The binder covers a mixed surface on its target, a bacterial transcriptional regulator: a helix bearing methionines and basic residues, a strand with aromatic side chains, and a second helical patch that is largely polar. The binder itself is a helical miniprotein of 70 residues.

Target sequence: MTTLKVGIAEPEEMKARSMRIGRGEEKPAPGEPTVWFASTESFARLLSASNRELLRIIHEQKPGSLDELARITGRATPNVSRTLKKMESFGLVRMEKGQGLKLVPKVIHDRVELVLPLIEPRKSKGTRK

Starting binder sequence: SMDENIEFVKKIKDKKEFEKALKKALKKYFGDVEVDEDMKNAFDILYKSLKKGDDELAKYFYNQIIFLAQ

The predicted pose of the binder on its target:
């Protein structure tokens, strides 16, 4: 039982923060998201209802190949493969070698936690003016 | 696979070979990836952190490279 914590970040803010971290001026906070999306829209596209159903099927039915998964879900194999490669790059899926050197998808996490601040906290009282 | 890629590139002494290998690995997941100034800087920091054994910094910049590649 594991959770992937994800966040949404603006590219310029990520760049600025990365520069501070690379210079040793800041460390990543304990417990902060390890995976970042550039927008809530891109997050929602990857974890759409149909793609979450794909993950459920992988976990419950344990297909032995991408072709088998495509058959179960009624999707074309290239579309399934493309989706799984994207998920793998974000750490949601791992591809393992199975029988006949076929790639077998595995779900890594059973939950995703999105950290999306709606109202940004102010650092000091003087910033409210 | 991503852990395997990190372990492979970690052994590469030459920085140009390191960058070439990393770009090749990224192409596997994202297709052709433009290596602009931000990506080159992330490559540089990843390379340096791996050479000095700073695994936390290396993991952070590996993930930054993924963010930039998407």
């Amino acid at each position: 039982m594991t959770t992937l914590k994800v966040g949404i970040a603006e590219p310029e803010e990520m760049k600025a923060r990365s520069m501070r971290i690379g210079r040793g001026e800041e460390k990543p906070a304990p417990g902060e998201p390890t995976v970042w999306f550039a927008s809530t829209e891109s997050f929602a596209r990857l974890l759409s209802a149909s793609n979450r159903e794909l993950l459920r099927i992988i976990h419950e039915q344990k297909p032995g190949s991408l072709d088998e998964l495509a058959r179960i879900t009624g999707r074309a194999t290239p579309n399934v493969s493309r989706t799984l490669k994207k998920m793998e790059s974000f750490g949601l899926v791992r591809m393992e070698k199975g029988q006949g050197l076929k790639l077998v998808p595995k779900v890594i996490h059973d939950r995703v936690e999105l950290v999306l601040p709606l109202i940004e906290p102010r650092k000091s009282k003087g910033t409210r003016k | 696979s991503m852990d395997e890629n990190i372990e492979f590139v970690k052994k590469i002494k030459d920085k140009k070979e390191f960058e070439k290998a990393l770009k090749k690995a990224l192409k596997k997941y994202f297709g052709d990836v433009e290596v602009d100034e931000d990506m080159k800087n992330a490559f540089d920091i990843l390379y340096k952190s791996l050479k000095k054994g700073d695994d936390e910094l290396a993991k952070y910049f590996y993930n930054q490279i993924i963010f930039l590649a998407q």

All structures and effects here come from computation and, though plausible, have not been checked by experiment. Each step makes one mutation in the reference, the best binder so far, which at first is the starting design.

What does Glu56→Ala do in the binder's fourth helix? It is predicted to be neutral. Glu56 has no steady contact with the target, which may explain the tolerance, although the variant cannot be placed reliably. The reference stays.

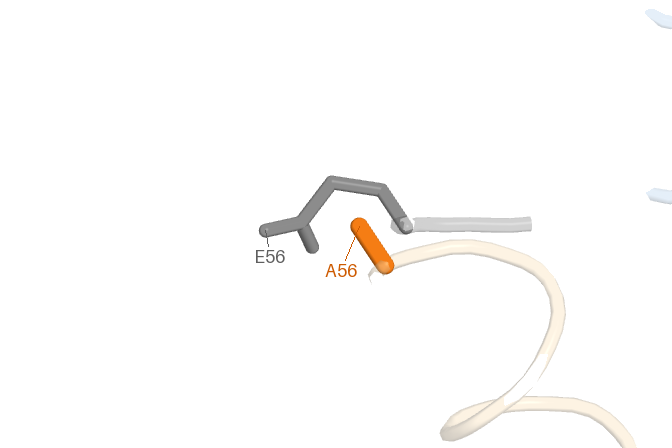
Glu56→Ala is shown with the old side chain gray and the new one orange; target residues, blue in close-ups, are too distant to appear here. The close-ups each come from a single predicted structure, whose polar contacts are dashed; the description keeps to bonds found in a majority of the models.

How does Tyr60→Gln fare, one turn along that helix? The variant is a poorer predicted binder. Tyr60 hydrogen-bonds to target Ser18 and rests against Ile21 and Pro28. Glutamine's placement is uncertain, but it probably cannot cover that surface as a ring does.

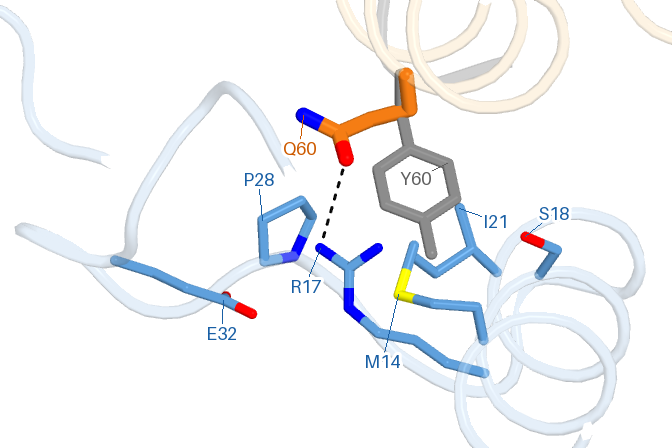
Tyr60→Gln is shown with target Ser18, Ile21 and Pro28.

What follows from Phe67→Trp, near the end of helix 4? Predicted affinity is lower. Phe67 sits among target Pro11, Met14, Trp36, Phe37 and Ala38. The variant has no dependable model, so it is only an inference that the fused rings are too bulky for this hydrophobic pocket.

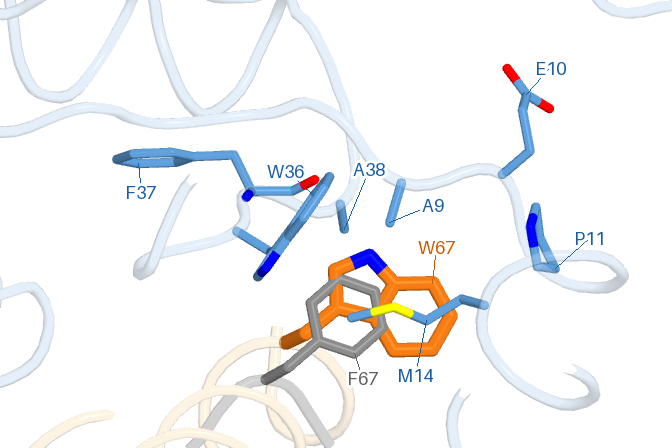
Phe67→Trp appears among target Pro11, Met14, Trp36, Phe37 and Ala38.

How does helix 2 take Phe30→Pro? The mutation is predicted to be deleterious. Phe30 lies against target Ser89. Proline removes the ring and lacks the backbone NH that a helix uses for hydrogen bonding. Either could matter, and the variant's binding geometry is unresolved.

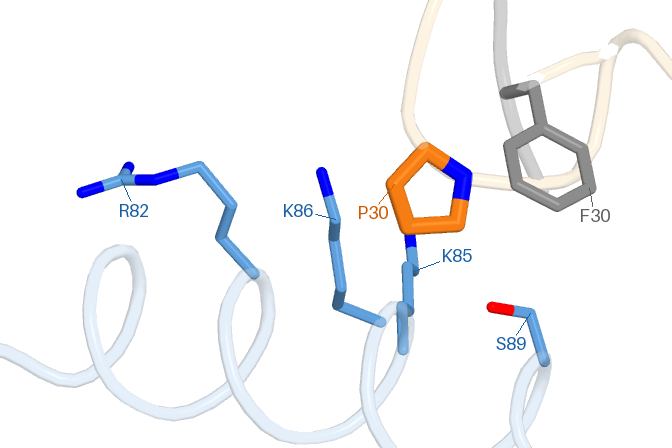
Phe30→Pro is laid onto the earlier design's pose, beside target Lys85, Lys86 and Ser89.

What about Asp38→Tyr in helix 3? It comes out level in the prediction. Asp38 forms a salt bridge with target Lys15. Tyrosine gives up the charge but touches both Lys15 and Met19, and binder Asn41 now reaches that methionine too. The added packing may offset the lost salt bridge. Asp38 is retained.

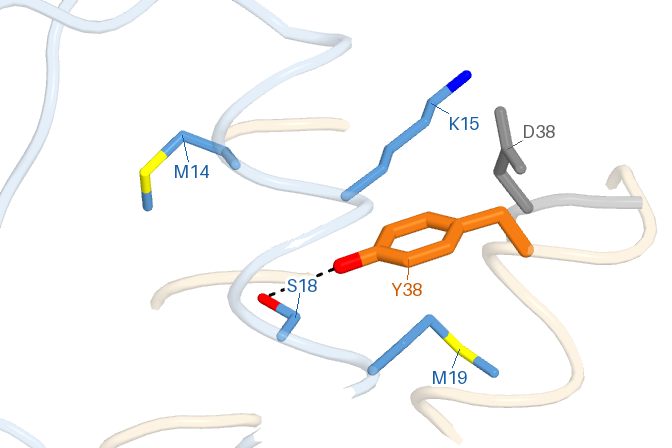
Asp38→Tyr is shown with target Lys15 and Met19.

Back in helix 4, what is the effect of Phe61→Tyr? The variant comes out behind in the prediction. Phe61 lies across Ser18, Ile21 and Gly22 of the target helix, where glycine permits a close approach. An extra hydroxyl may be hard to accommodate there, though no trustworthy pose confirms this.

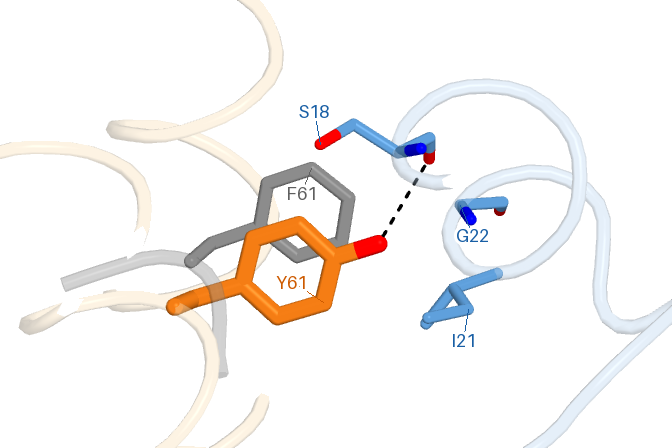
Phe61→Tyr is drawn beside target Ser18, Ile21 and Gly22.

How does Gln70→Met affect the binder's final residue? Predicted affinity falls. Gln70 hydrogen-bonds to the backbone of target Trp36 and touches Phe90. The new contacts are unclear, but methionine has no side-chain amide, so lost hydrogen bonding is a plausible cause.

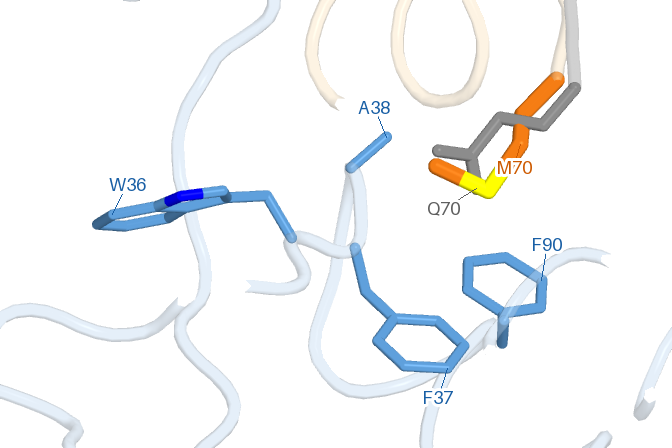
Gln70→Met appears with target Trp36, Phe37, Ala38 and Phe90.

What happens with Tyr60→Arg? This makes a poorer predicted binder, with no well-defined pose. Arginine can donate hydrogen bonds, but like glutamine it is flexible and has no ring. Both results suggest that the spot beside target Ser18 and Ile21 prefers an aromatic shape.

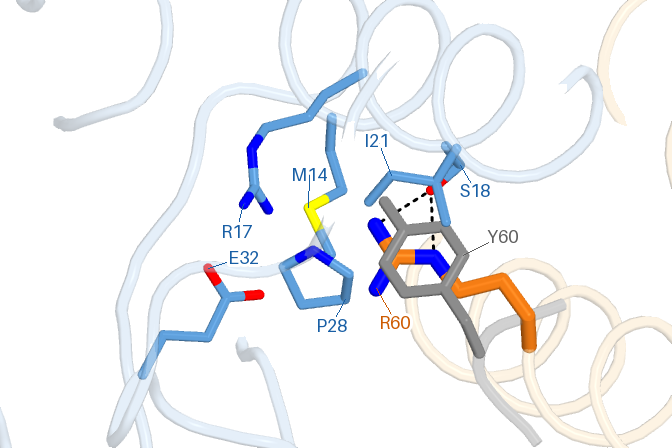
Tyr60→Arg is shown near target Arg17, Ser18, Ile21 and Pro28.

Where does Leu57→Trp, also in helix 4, leave the design? It falls behind the reference in the prediction. Leu57 only grazes target Ile21, and the tryptophan cannot be located with confidence, so the contacts do not explain the loss.

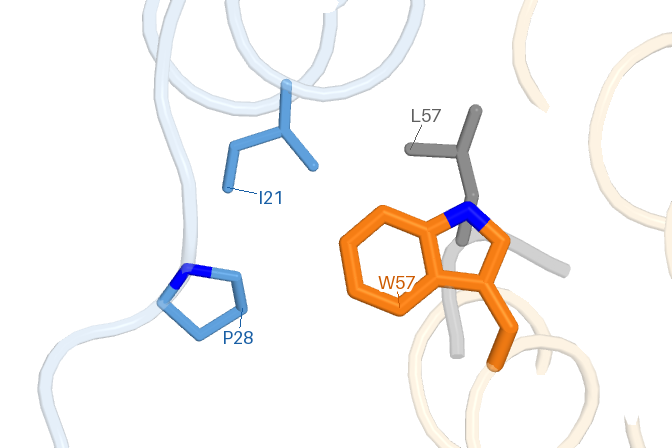
Leu57→Trp is drawn with target Ile21 and Pro28.

What does Asp38→Leu bring? It is predicted to be deleterious, and its contacts are uncertain. Leucine cannot form the salt bridge to target Lys15, but neither can the tolerated tyrosine. Perhaps leucine fails to supply the compensating packing of that longer aromatic side chain.

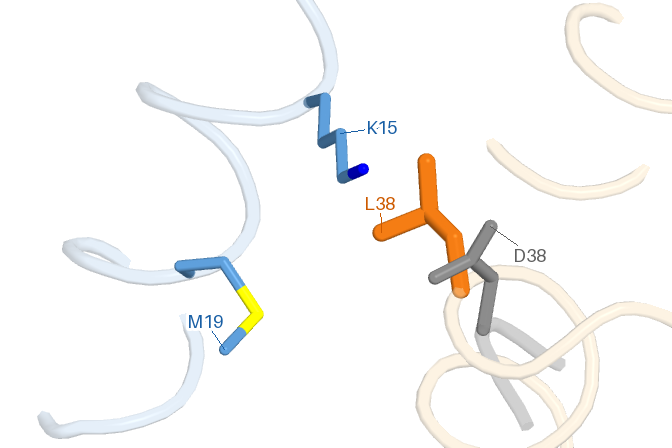
Asp38→Leu appears beside target Lys15 and Met19.

How does Asn63→His in helix 4 compare? Predicted affinity is about unchanged. Asparagine hydrogen-bonds to the backbone of target Thr34, whereas histidine leans on Thr34 and Val35. This looks like an even trade, and the starting design remains the reference.

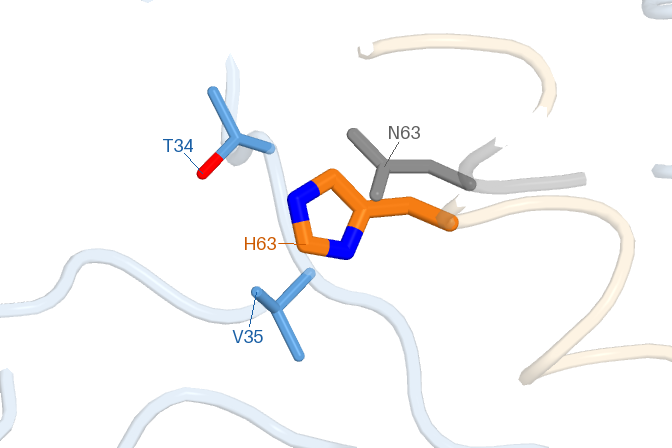
Asn63→His is shown with target Thr34 and Val35.

What comes of Lys28→Tyr in helix 2? The variant is a far better predicted binder. Lys28 makes no lasting target contact, while tyrosine settles against target Lys85. A ring can cover the hydrocarbon part of a lysine, and removing a positive charge nearby may also help. The gain comes even though binder Tyr60 and Gln64 lose their hydrogen bonds to target Ser18. This design becomes the reference.

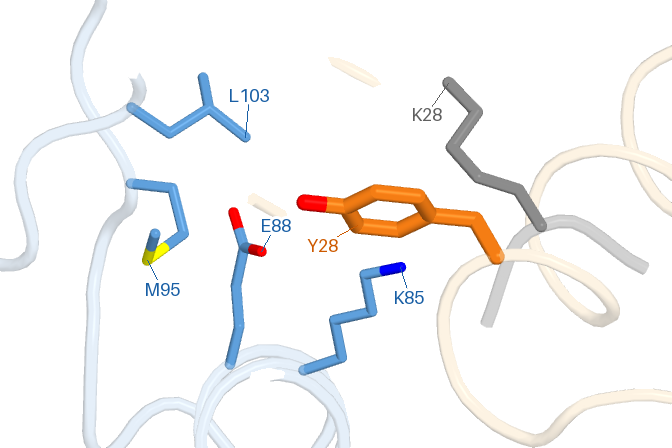
Lys28→Tyr is drawn with target Lys85, Glu88, Met95 and Leu103.

With Tyr28 in place, what does Gln64→Tyr do in helix 4? Predicted affinity is much higher. Gln64 touches target Met14 and Ser18, and tyrosine keeps both while adding Lys15. Nearby, binder Leu57 now presses on target Ile21, binder Phe61 reaches target Met19, and binder Tyr60 regains its hydrogen bond to target Ser18. The ring seems to seat helix 4 more snugly against the target helix. Tyr64 joins Tyr28 in the reference.

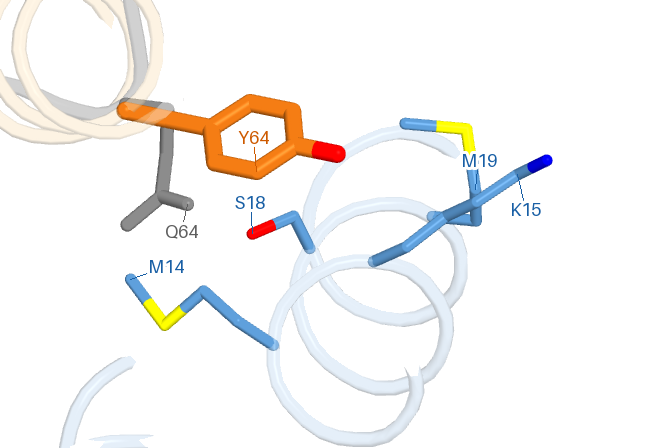
Gln64→Tyr appears with target Met14, Lys15, Ser18 and Met19.

How does Leu22→Met in helix 2 turn out? It is predicted to be neutral. Neither side chain engages the target consistently, and both are hydrophobic and similar in size. Binder Tyr60 picks up a hydrogen bond to target Arg17 without evident benefit, and the mutation is not kept.

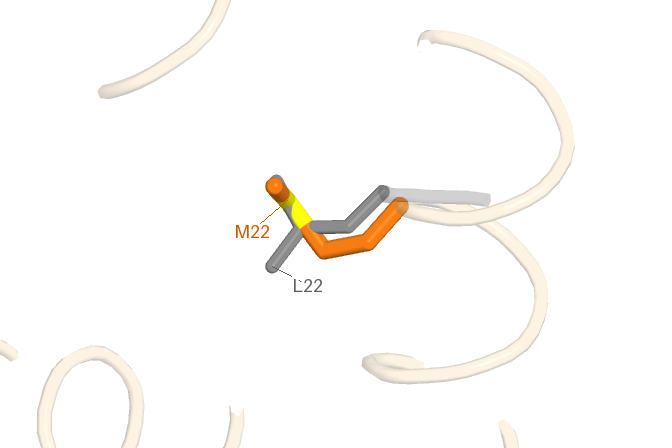
Leu22→Met is shown with no target residue near enough to draw.

What is the result of Tyr60→His? The prediction puts it about even with the reference. Histidine keeps the hydrogen bond to target Ser18 and the packing against Ser18 and Ile21, losing the contact with Pro28. A smaller polar ring apparently suffices, although the glutamine and arginine results belong to the starting design and are not strictly comparable. Tyr60 stays.

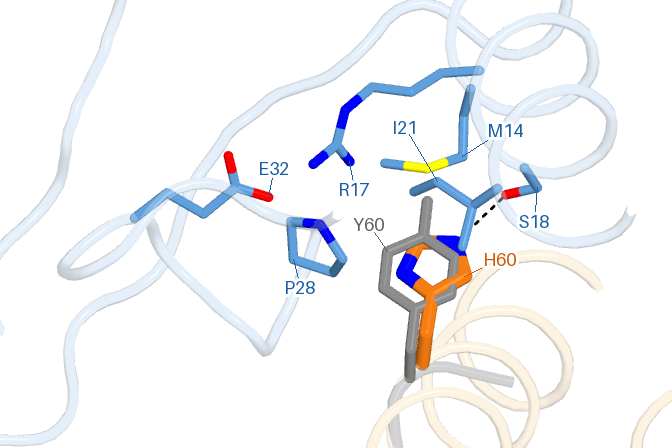
Tyr60→His is drawn near target Ser18, Ile21 and Pro28.

How does the design respond to Phe67→Tyr? Predicted affinity stays about the same. Both rings contact target Ala9, Pro11, Met14, Trp36, Phe37 and Ala38, and tyrosine adds hydrogen bonds to the backbone of Ala9 and Glu10. These may only repay the cost of taking its hydroxyl out of water. The reference keeps Phe67.

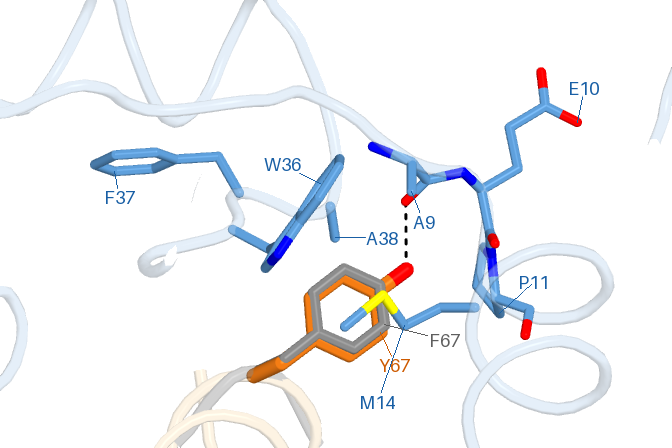
Phe67→Tyr appears among target Ala9, Glu10, Pro11, Met14 and Trp36.

The best design overall carries Lys28→Tyr and Gln64→Tyr. It is a far better predicted binder than the start, and its interface is modelled with confidence.

Final binder sequence: SMDENIEFVKKIKDKKEFEKALKKALKYYFGDVEVDEDMKNAFDILYKSLKKGDDELAKYFYNYIIFLAQ

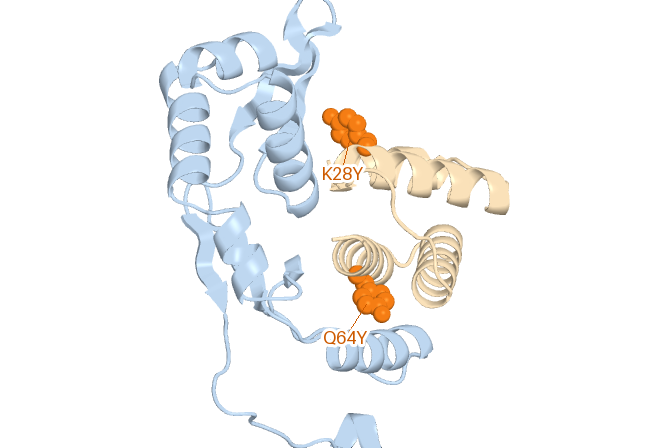
The whole final complex has the target in pale blue and the binder in pale orange, with the side chains from Lys28→Tyr and Gln64→Tyr as orange spheres.

For this target, the predictions favor aromatic side chains on both contacting faces of the binder, helices 2 and 4. The large gains come from tyrosine at binder position 28, against target Lys85, and at position 64, against target Met14, Lys15 and Ser18. Along binder helix 4, they also favor a hydrogen-bonding ring at 60 (tyrosine or histidine), phenylalanine at 61 over target Gly22, and a single ring at 67 (phenylalanine or tyrosine) in the pocket by target Trp36.

Around these, the models support keeping binder Phe30 against target Ser89 and binder Gln70 hydrogen-bonded to the target backbone. Binder position 38 accepts aspartate or tyrosine, and 63 accepts asparagine or histidine. The substitutions to avoid, each predicted to be deleterious in the starting design, are proline at 30, leucine at 38, tryptophan at 57 or 67, glutamine or arginine at 60, tyrosine at 61 and methionine at 70.